User: The target is a CBS domain-containing protein from Eubacteriales.

Target sequence: MNISFFLKPKVEVSYLTESCPVQKAIDDMLHSGFTAIPVVDAKGKYAGTITEGDFLRLVLHYPKENLEQLTVGQVELRVHHRSVSIDARMEDMVDLVTMQNFVPVVDGRGIFCGIVTRRDVITYLCKQLGN

Starting binder: GKEERKELLKELQMVLYGFIKLGIDVIKKEEEFKKKSPKNIKLMKEFKEIFKEMKPKFKFFAENPGILPTPEEVEEIDSKSKRMVDLKNEMKNN

Modelled complex:
């Protein structure tokens, strides 16, 4: 089964740019309740995933003045969220769906197309099966 | 058709067994995680408690494809599996 059936497209996804100030990104994550948010570069390419743990380490180890100078692109990411191609099949991403809170989806140039989540996969499958 | 339904059931089963595999793999590394940081002792305890609660539910739906989780059960599966992944990642990073 092609993963496009499960895709939450970019327009429905909260994501950050690398240029976003860290303090704004922390506020956005706190207000959203998400524990991890995709990051894209200036060209729209998937650049990684930033987590609550990444922000916690910054807050605990950086003076406030230094945090005010940082952007998301300058943050060292400790958890590696691996992406899949938009042309991928479910078999290709089963391990990622169980290992990561979401799976970033990219095209052939690395452009961020959206995400796949466990909830969306399970909900779609159950709906197709008659639930 | 019939083949499409069979494929859908198999894909749901793969996801549910994947959560069981996650739980087993993390618990196999318990001593490795605890040696890495004393903070991981409490995280591993919480992980084990969640997995103990959830493993029978994952297994039930994986092994009974004619019985689908309700929307409430899907929400529980998502919420608990998300917490399991977050705990694993925190332990890896401590």
């Amino acid at each position: 089964m092609n993963i496009s059936f499960f895709l939450k497209p970019k327009v429905e996804v909260s994501y950050l740019t690398e240029s976003c100030p860290v303090q704004k990104a922390i506020d956005d994550m706190l207000h959203s309740g998400f524990t991890a948010i995709p990051v894209v570069d200036a060209k729209g390419k998937y650049a990684g995933t930033i987590t609550e743990g990444d922000f916690l380490r910054l807050v605990l180890h950086y003076p406030k003045e230094n945090l005010e100078q940082l952007t998301v692109g300058q943050v060292e990411l400790r958890v590696h969220h691996r992406s899949v191609s938009i042309d991928a099949r479910m078999e290709d991403m089963v391990d990622l769906v169980t290992m990561q809170n979401f799976v970033p989806v990219v095209d052939g140039r690395g452009i961020f197309c959206g995400i796949v989540t466990r909830r969306d996969v399970i909900t779609y499958l159950c709906k197709q099966l008659g639930n | 058709g019939k083949e499409e339904r069979k494929e859908l059931l198999k894909e749901l089963q793969m996801v549910l067994y994947g959560f069981i595999k996650l739980g087993i793999d993390v618990i196999k590394k318990e001593e490795e995680f605890k040696k890495k940081s004393p903070k991981n002792i409490k995280l591993m305890k919480e992980f084990k408690e969640i997995f103990k609660e959830m493993k029978p539910k994952f297994k039930f739906f994986a092994e009974n494809p004619g019985i689908l989780p309700t929307p409430e059960e899907v929400e529980e599966i998502d919420s608990k599996s998300k917490r399991m992944v977050d705990l694993k990642n925190e332990m890896k990073n401590n």

Reply: All structures and changes in binding described here are predictions, not measurements.

User: What does L12D do to the binder?

Reply: L12, in helix 1, rests against target L125 and C126. The predicted effect is strongly negative. No reliable binding arrangement emerges, probably because a charge is costly to bury on this hydrophobic patch. The starting binder remains the working design.

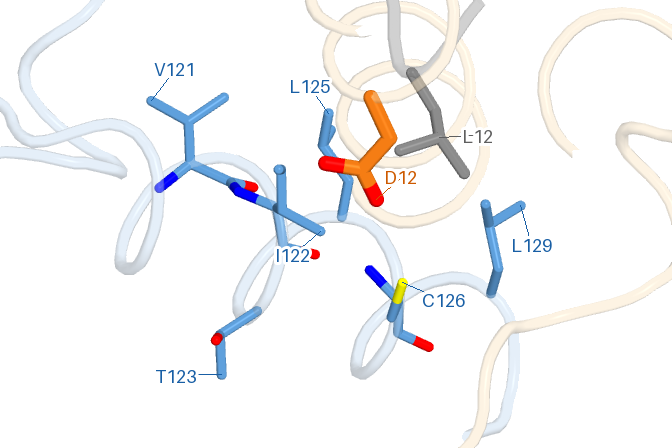
L12D is overlaid on the earlier design's pose near target L125 and C126, with the old side chain gray, the new one orange and target residues blue. Throughout, dashed lines are the polar contacts of just the one model drawn; the discussion ignores those that don't recur across predictions.

User: What about D86L?

Reply: D86, in helix 3, hydrogen-bonds to target T35 and N101. The modelled interface deteriorates, and the mutation is dropped. The binder's placement becomes uncertain, plausibly because leucine's side chain cannot make those bonds.

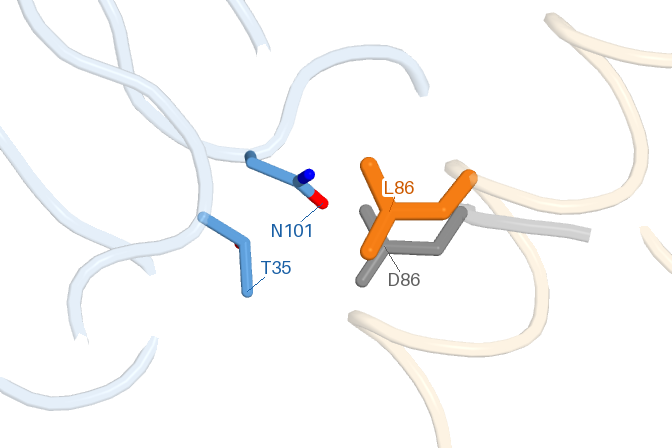
D86L is shown with target T35 and N101.

User: And V74I/K82N?

Reply: In helix 3, V74 touches target I122, while K82 only grazes target N101 and R118. The modelled interface improves, making this the working design. I74 reaches target C126 as well as I122, and N82 lies against N101 and hydrogen-bonds to R118. Fuller packing, the polar contact or both may be responsible.

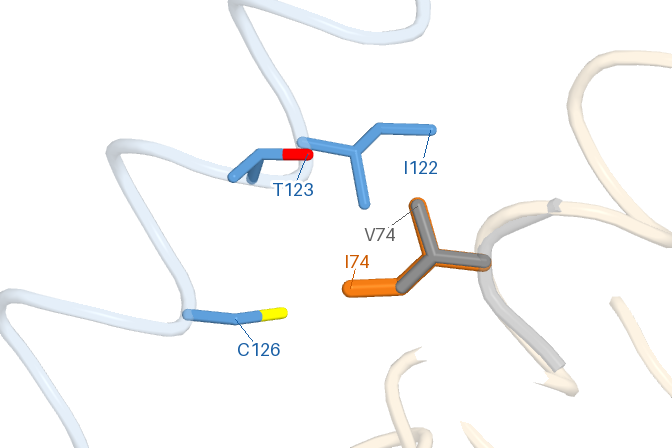
V74I appears beside target I122, T123 and C126.

User: How does V85N fare?

Reply: V85, in helix 3, sits against target M99, Q100 and N101. The predicted effect is neutral, so valine stays. Asparagine keeps the M99 and Q100 contacts and hydrogen-bonds to the backbone of target T98, perhaps offsetting the lost N101 contact.

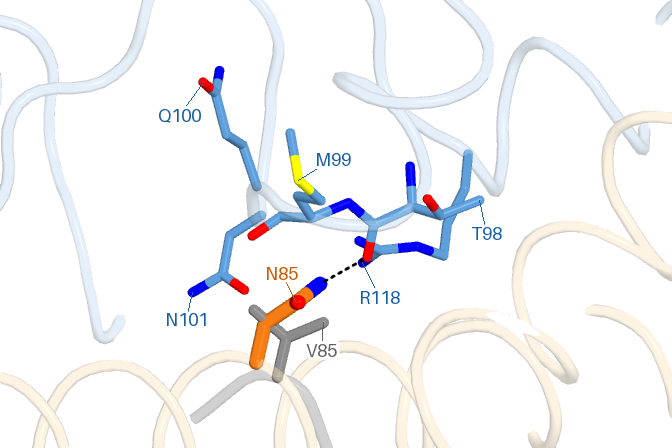
V85N is shown among target T98, M99, Q100 and N101.

User: What happens with I74R?

Reply: I74 covers target I122 and C126. The modelled interface deteriorates sharply, and isoleucine is kept. This candidate has no dependable pose, which suggests that a long, charged side chain suits that nonpolar surface poorly.

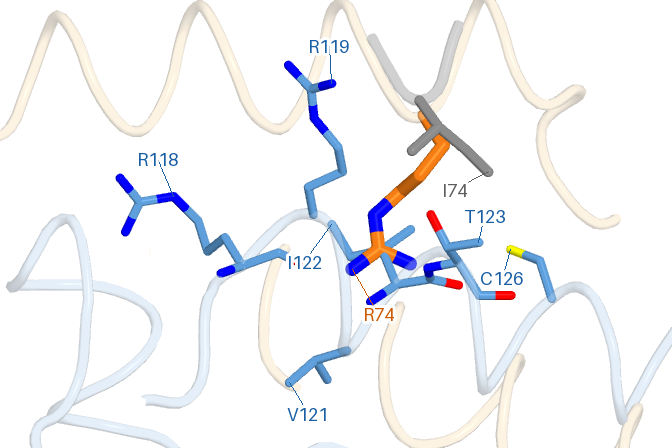
I74R is overlaid on the earlier design's pose near target R119, I122 and C126.

User: What about L12S/N93V?

Reply: L12 contacts target L125 and C126, while N93, at the end of helix 3, brushes target R78 and V79. The pair has a strongly negative predicted effect and is set aside. V93 rests on R78, but S12 hardly reaches L125, and binder F19 and I74 lose contact with target I122 and C126, respectively. Given L12D, losing leucine is the likelier cause, though this candidate cannot separate the two mutations.

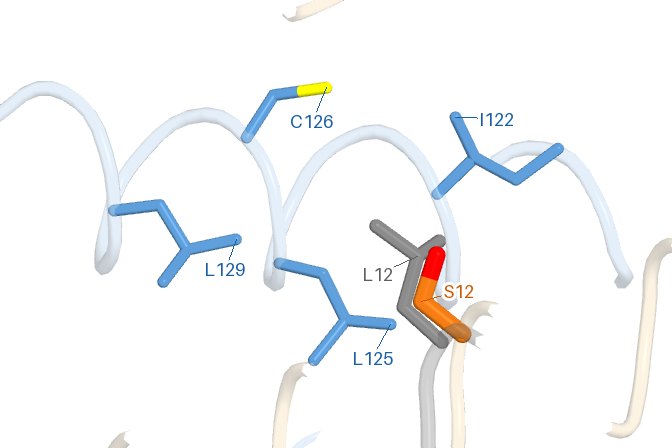
L12S appears with target I122, L125, C126 and L129.

User: And G18Y/V85H?

Reply: G18, in helix 1, scarcely meets target T98, and V85 touches target M99, Q100 and N101. The modelled interface deteriorates severely, so neither mutation is kept. There is no trustworthy pose to inspect, and either larger side chain could be crowding the target.

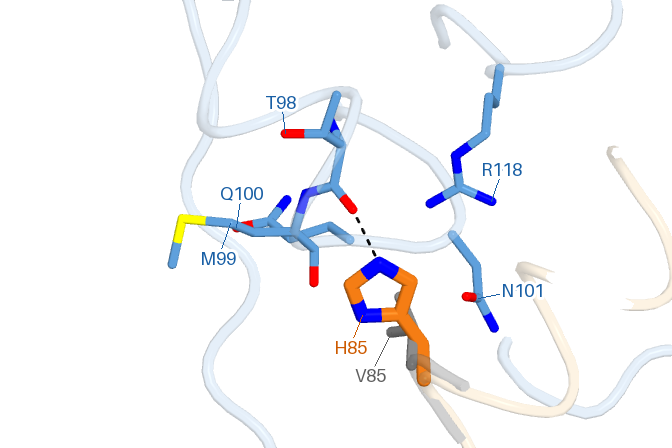
V85H is shown near target M99, Q100 and N101.

User: What does G18Y do alone?

Reply: Glycine has only that glancing contact with target T98. Again the predicted effect is strongly negative, with no reliable pose, and glycine stays. The helix probably lies too close to the target to admit a ring. G18Y suffices to explain the previous result, leaving the effect of V85H unknown.

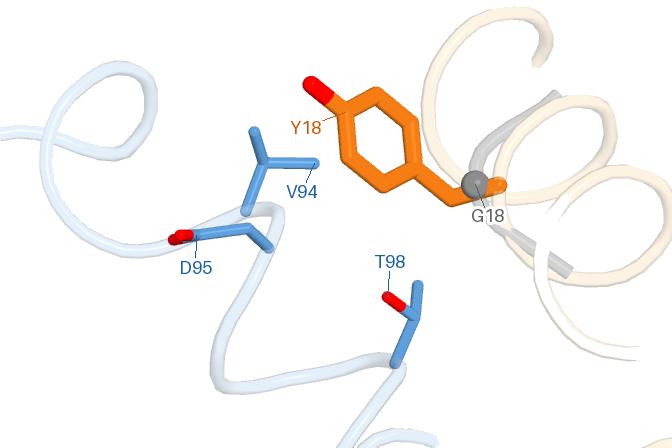
G18Y appears beside target V94, D95 and T98.

User: How about F19W?

Reply: F19, in helix 1, lies against target T98, R118 and I122. The modelled interface is about as good as before, and the working design is unchanged. Tryptophan retains only R118, so the contacts do not explain why it is tolerated.

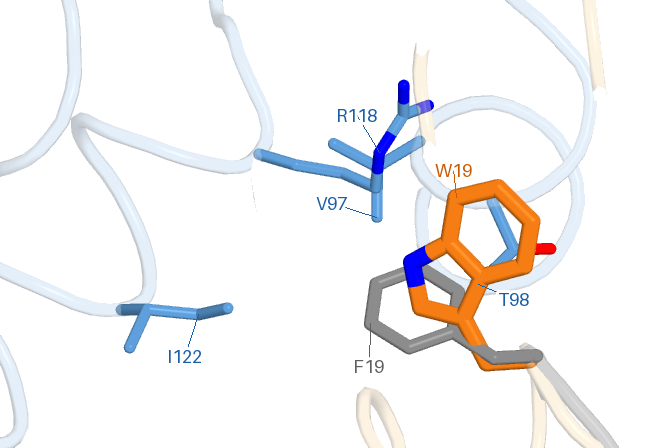
F19W is shown with target T98, R118 and I122.

User: What does D78E change?

Reply: D78, in helix 3, leans on target R119 and forms a salt bridge with it. The predicted effect is negligible, so aspartate remains. Glutamate keeps both interactions and adds a hydrogen bond to the R119 backbone. The negative charge may matter more than side-chain length.

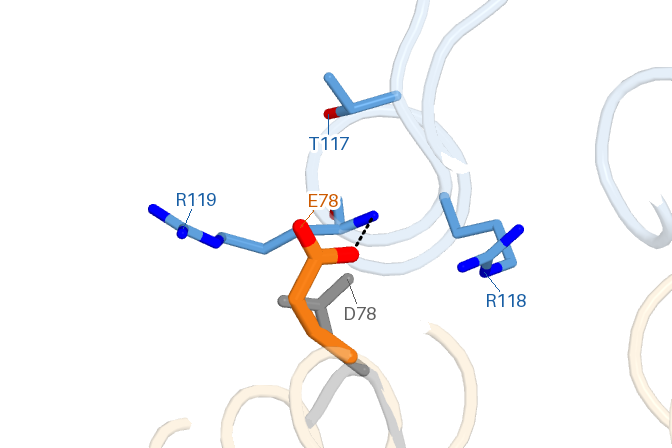
D78E appears next to target R118 and R119.

User: And L22F?

Reply: L22, in helix 1, only skims target T98. The modelled interface improves greatly, and this candidate becomes the working design. F22 settles against target M99, although binder N82 loses its packing against target N101. The ring probably reaches hydrophobic surface that leucine leaves uncovered.

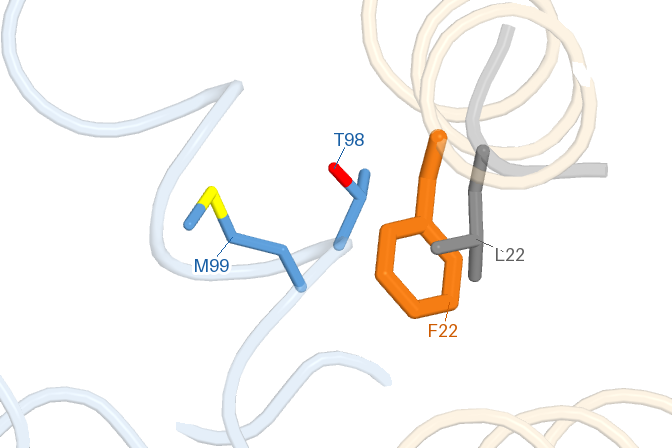
L22F is shown beside target T98 and M99.

User: What happens with V85Y?

Reply: V85 still nestles against target M99, Q100 and N101. Here the predicted effect is strongly negative, and valine is retained. Tyrosine keeps those neighbours and hydrogen-bonds to target H81, so its contacts alone do not explain the loss. Since the smaller asparagine is tolerated, bulk may be shifting the binder, whose E7 now lies near the like-charged target E91.

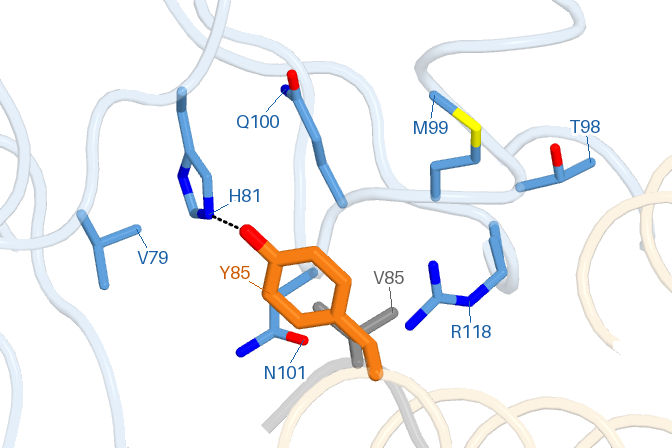
V85Y appears among target H81, M99, Q100 and N101.

User: How does L9F/D78Y fare?

Reply: L9, in helix 1, touches target L129, and D78 now forms salt bridges with target R118 and R119. The modelled interface deteriorates, so both mutations are dropped. F9 still meets L129 and Y78 rests on R119, but the salt bridges vanish. Binder L12 also shifts from target L125 to I122, which binder F19 no longer touches. Lost charge pairing is a plausible cause, but F9 may contribute.

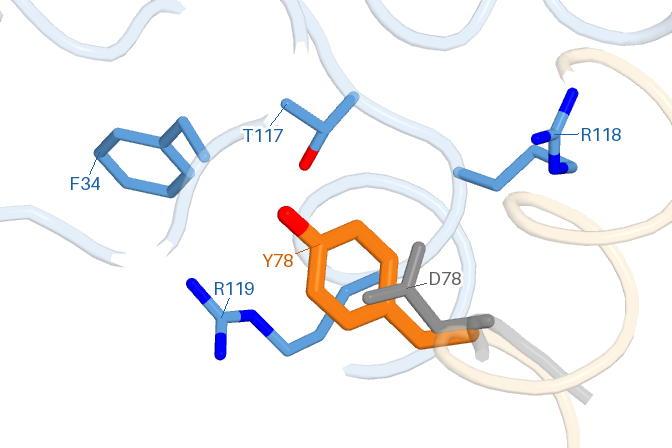
D78Y is shown with target F34, R118 and R119.

User: What about E90D?

Reply: E90, in helix 3, forms a salt bridge with target R57. The predicted effect is neutral, and glutamate stays. D90 has no lasting target contact, while binder N89 gains a hydrogen bond to target N101. Either the bridge matters little or the new bond may compensate.

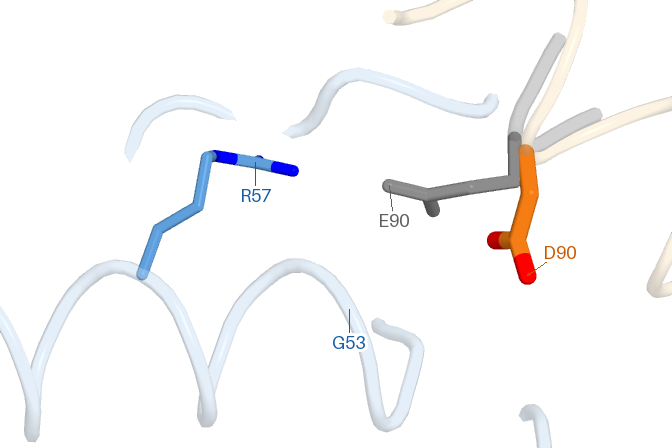
E90D appears with target G53 and R57.

User: And E11L?

Reply: E11, in helix 1, touches target M1, M90 and L125 and lies near the like-charged target E91. With a positive predicted effect, this mutation joins the working design. L11 keeps those contacts and also packs against target F6 and E91, while binder L8 and V15 gain contact with target L125 and V94, respectively. Leucine probably relieves repulsion and better matches the largely nonpolar surroundings.

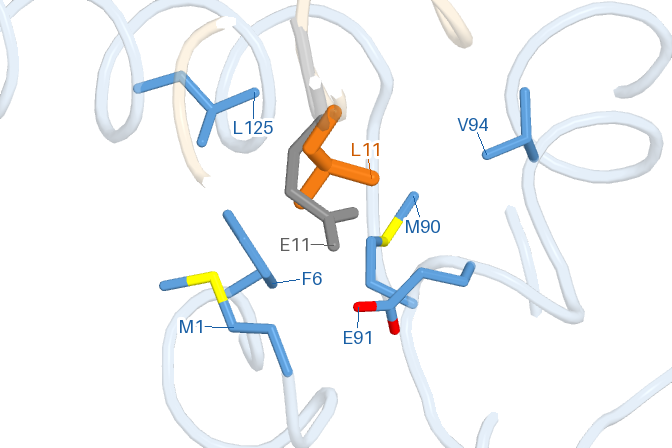
E11L is shown among target M1, F6, M90, E91 and L125.

User: What does L9I/F19L do?

Reply: L9 contacts target L129, and F19 contacts target T98, R118 and I122. The modelled interface holds about level, so the pair is not adopted. I9 keeps L129, and L19 keeps T98 and R118. Among other shifts, binder L11 loses target F6, while binder V15 picks up target I122, perhaps covering for the missing ring.

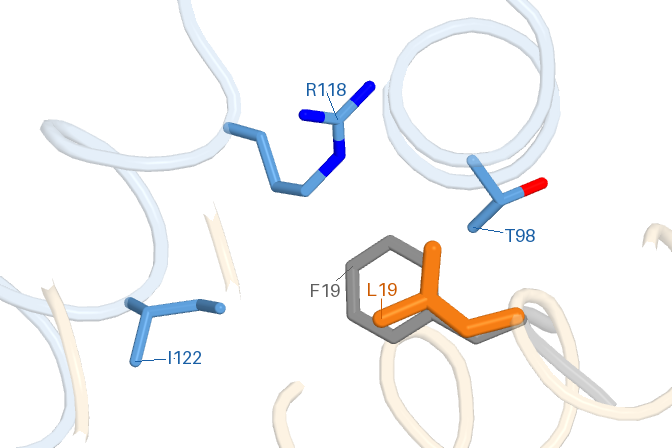
F19L appears beside target T98, R118 and I122.

User: Which design is best overall, and what does this target want from a binder?

Reply: The best carries E11L/L22F/V74I/K82N. Its modelled interface is confidently predicted and greatly improved over the start.

Final sequence: GKEERKELLKLLQMVLYGFIKFGIDVIKKEEEFKKKSPKNIKLMKEFKEIFKEMKPKFKFFAENPGILPTPEEIEEIDSKSNRMVDLKNEMKNN

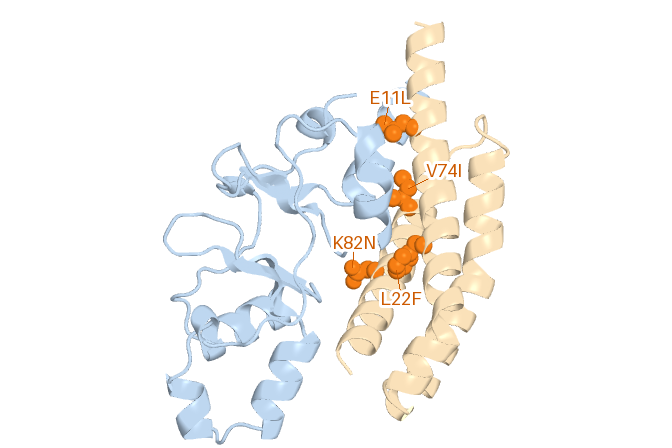
The whole final complex shows the target in pale blue and the binder in pale orange, with side chains that differ from the start as orange spheres.

The predictions favor a hydrophobic face across binder helices 1 and 3. It has leucine at 11 against target M1, F6 and M90, leucine at 12 against target L125, and phenylalanine at 22 on target M99. Isoleucine at 74 covers target I122 and C126, though its benefit is seen only together with asparagine at 82.

Beside that face, they favor polar partners: N82 and D86 for target T35 and N101, and probably an acidic residue at 78 for target R118 and R119. Binder position 19 accepts several hydrophobic side chains, position 90 either acid, and position 85 a compact valine or asparagine.

They disfavor charged residues at binder positions 12 and 74, an acid at 11 near target E91, leucine in place of D86, and a bulky ring such as tyrosine at 18 or 85.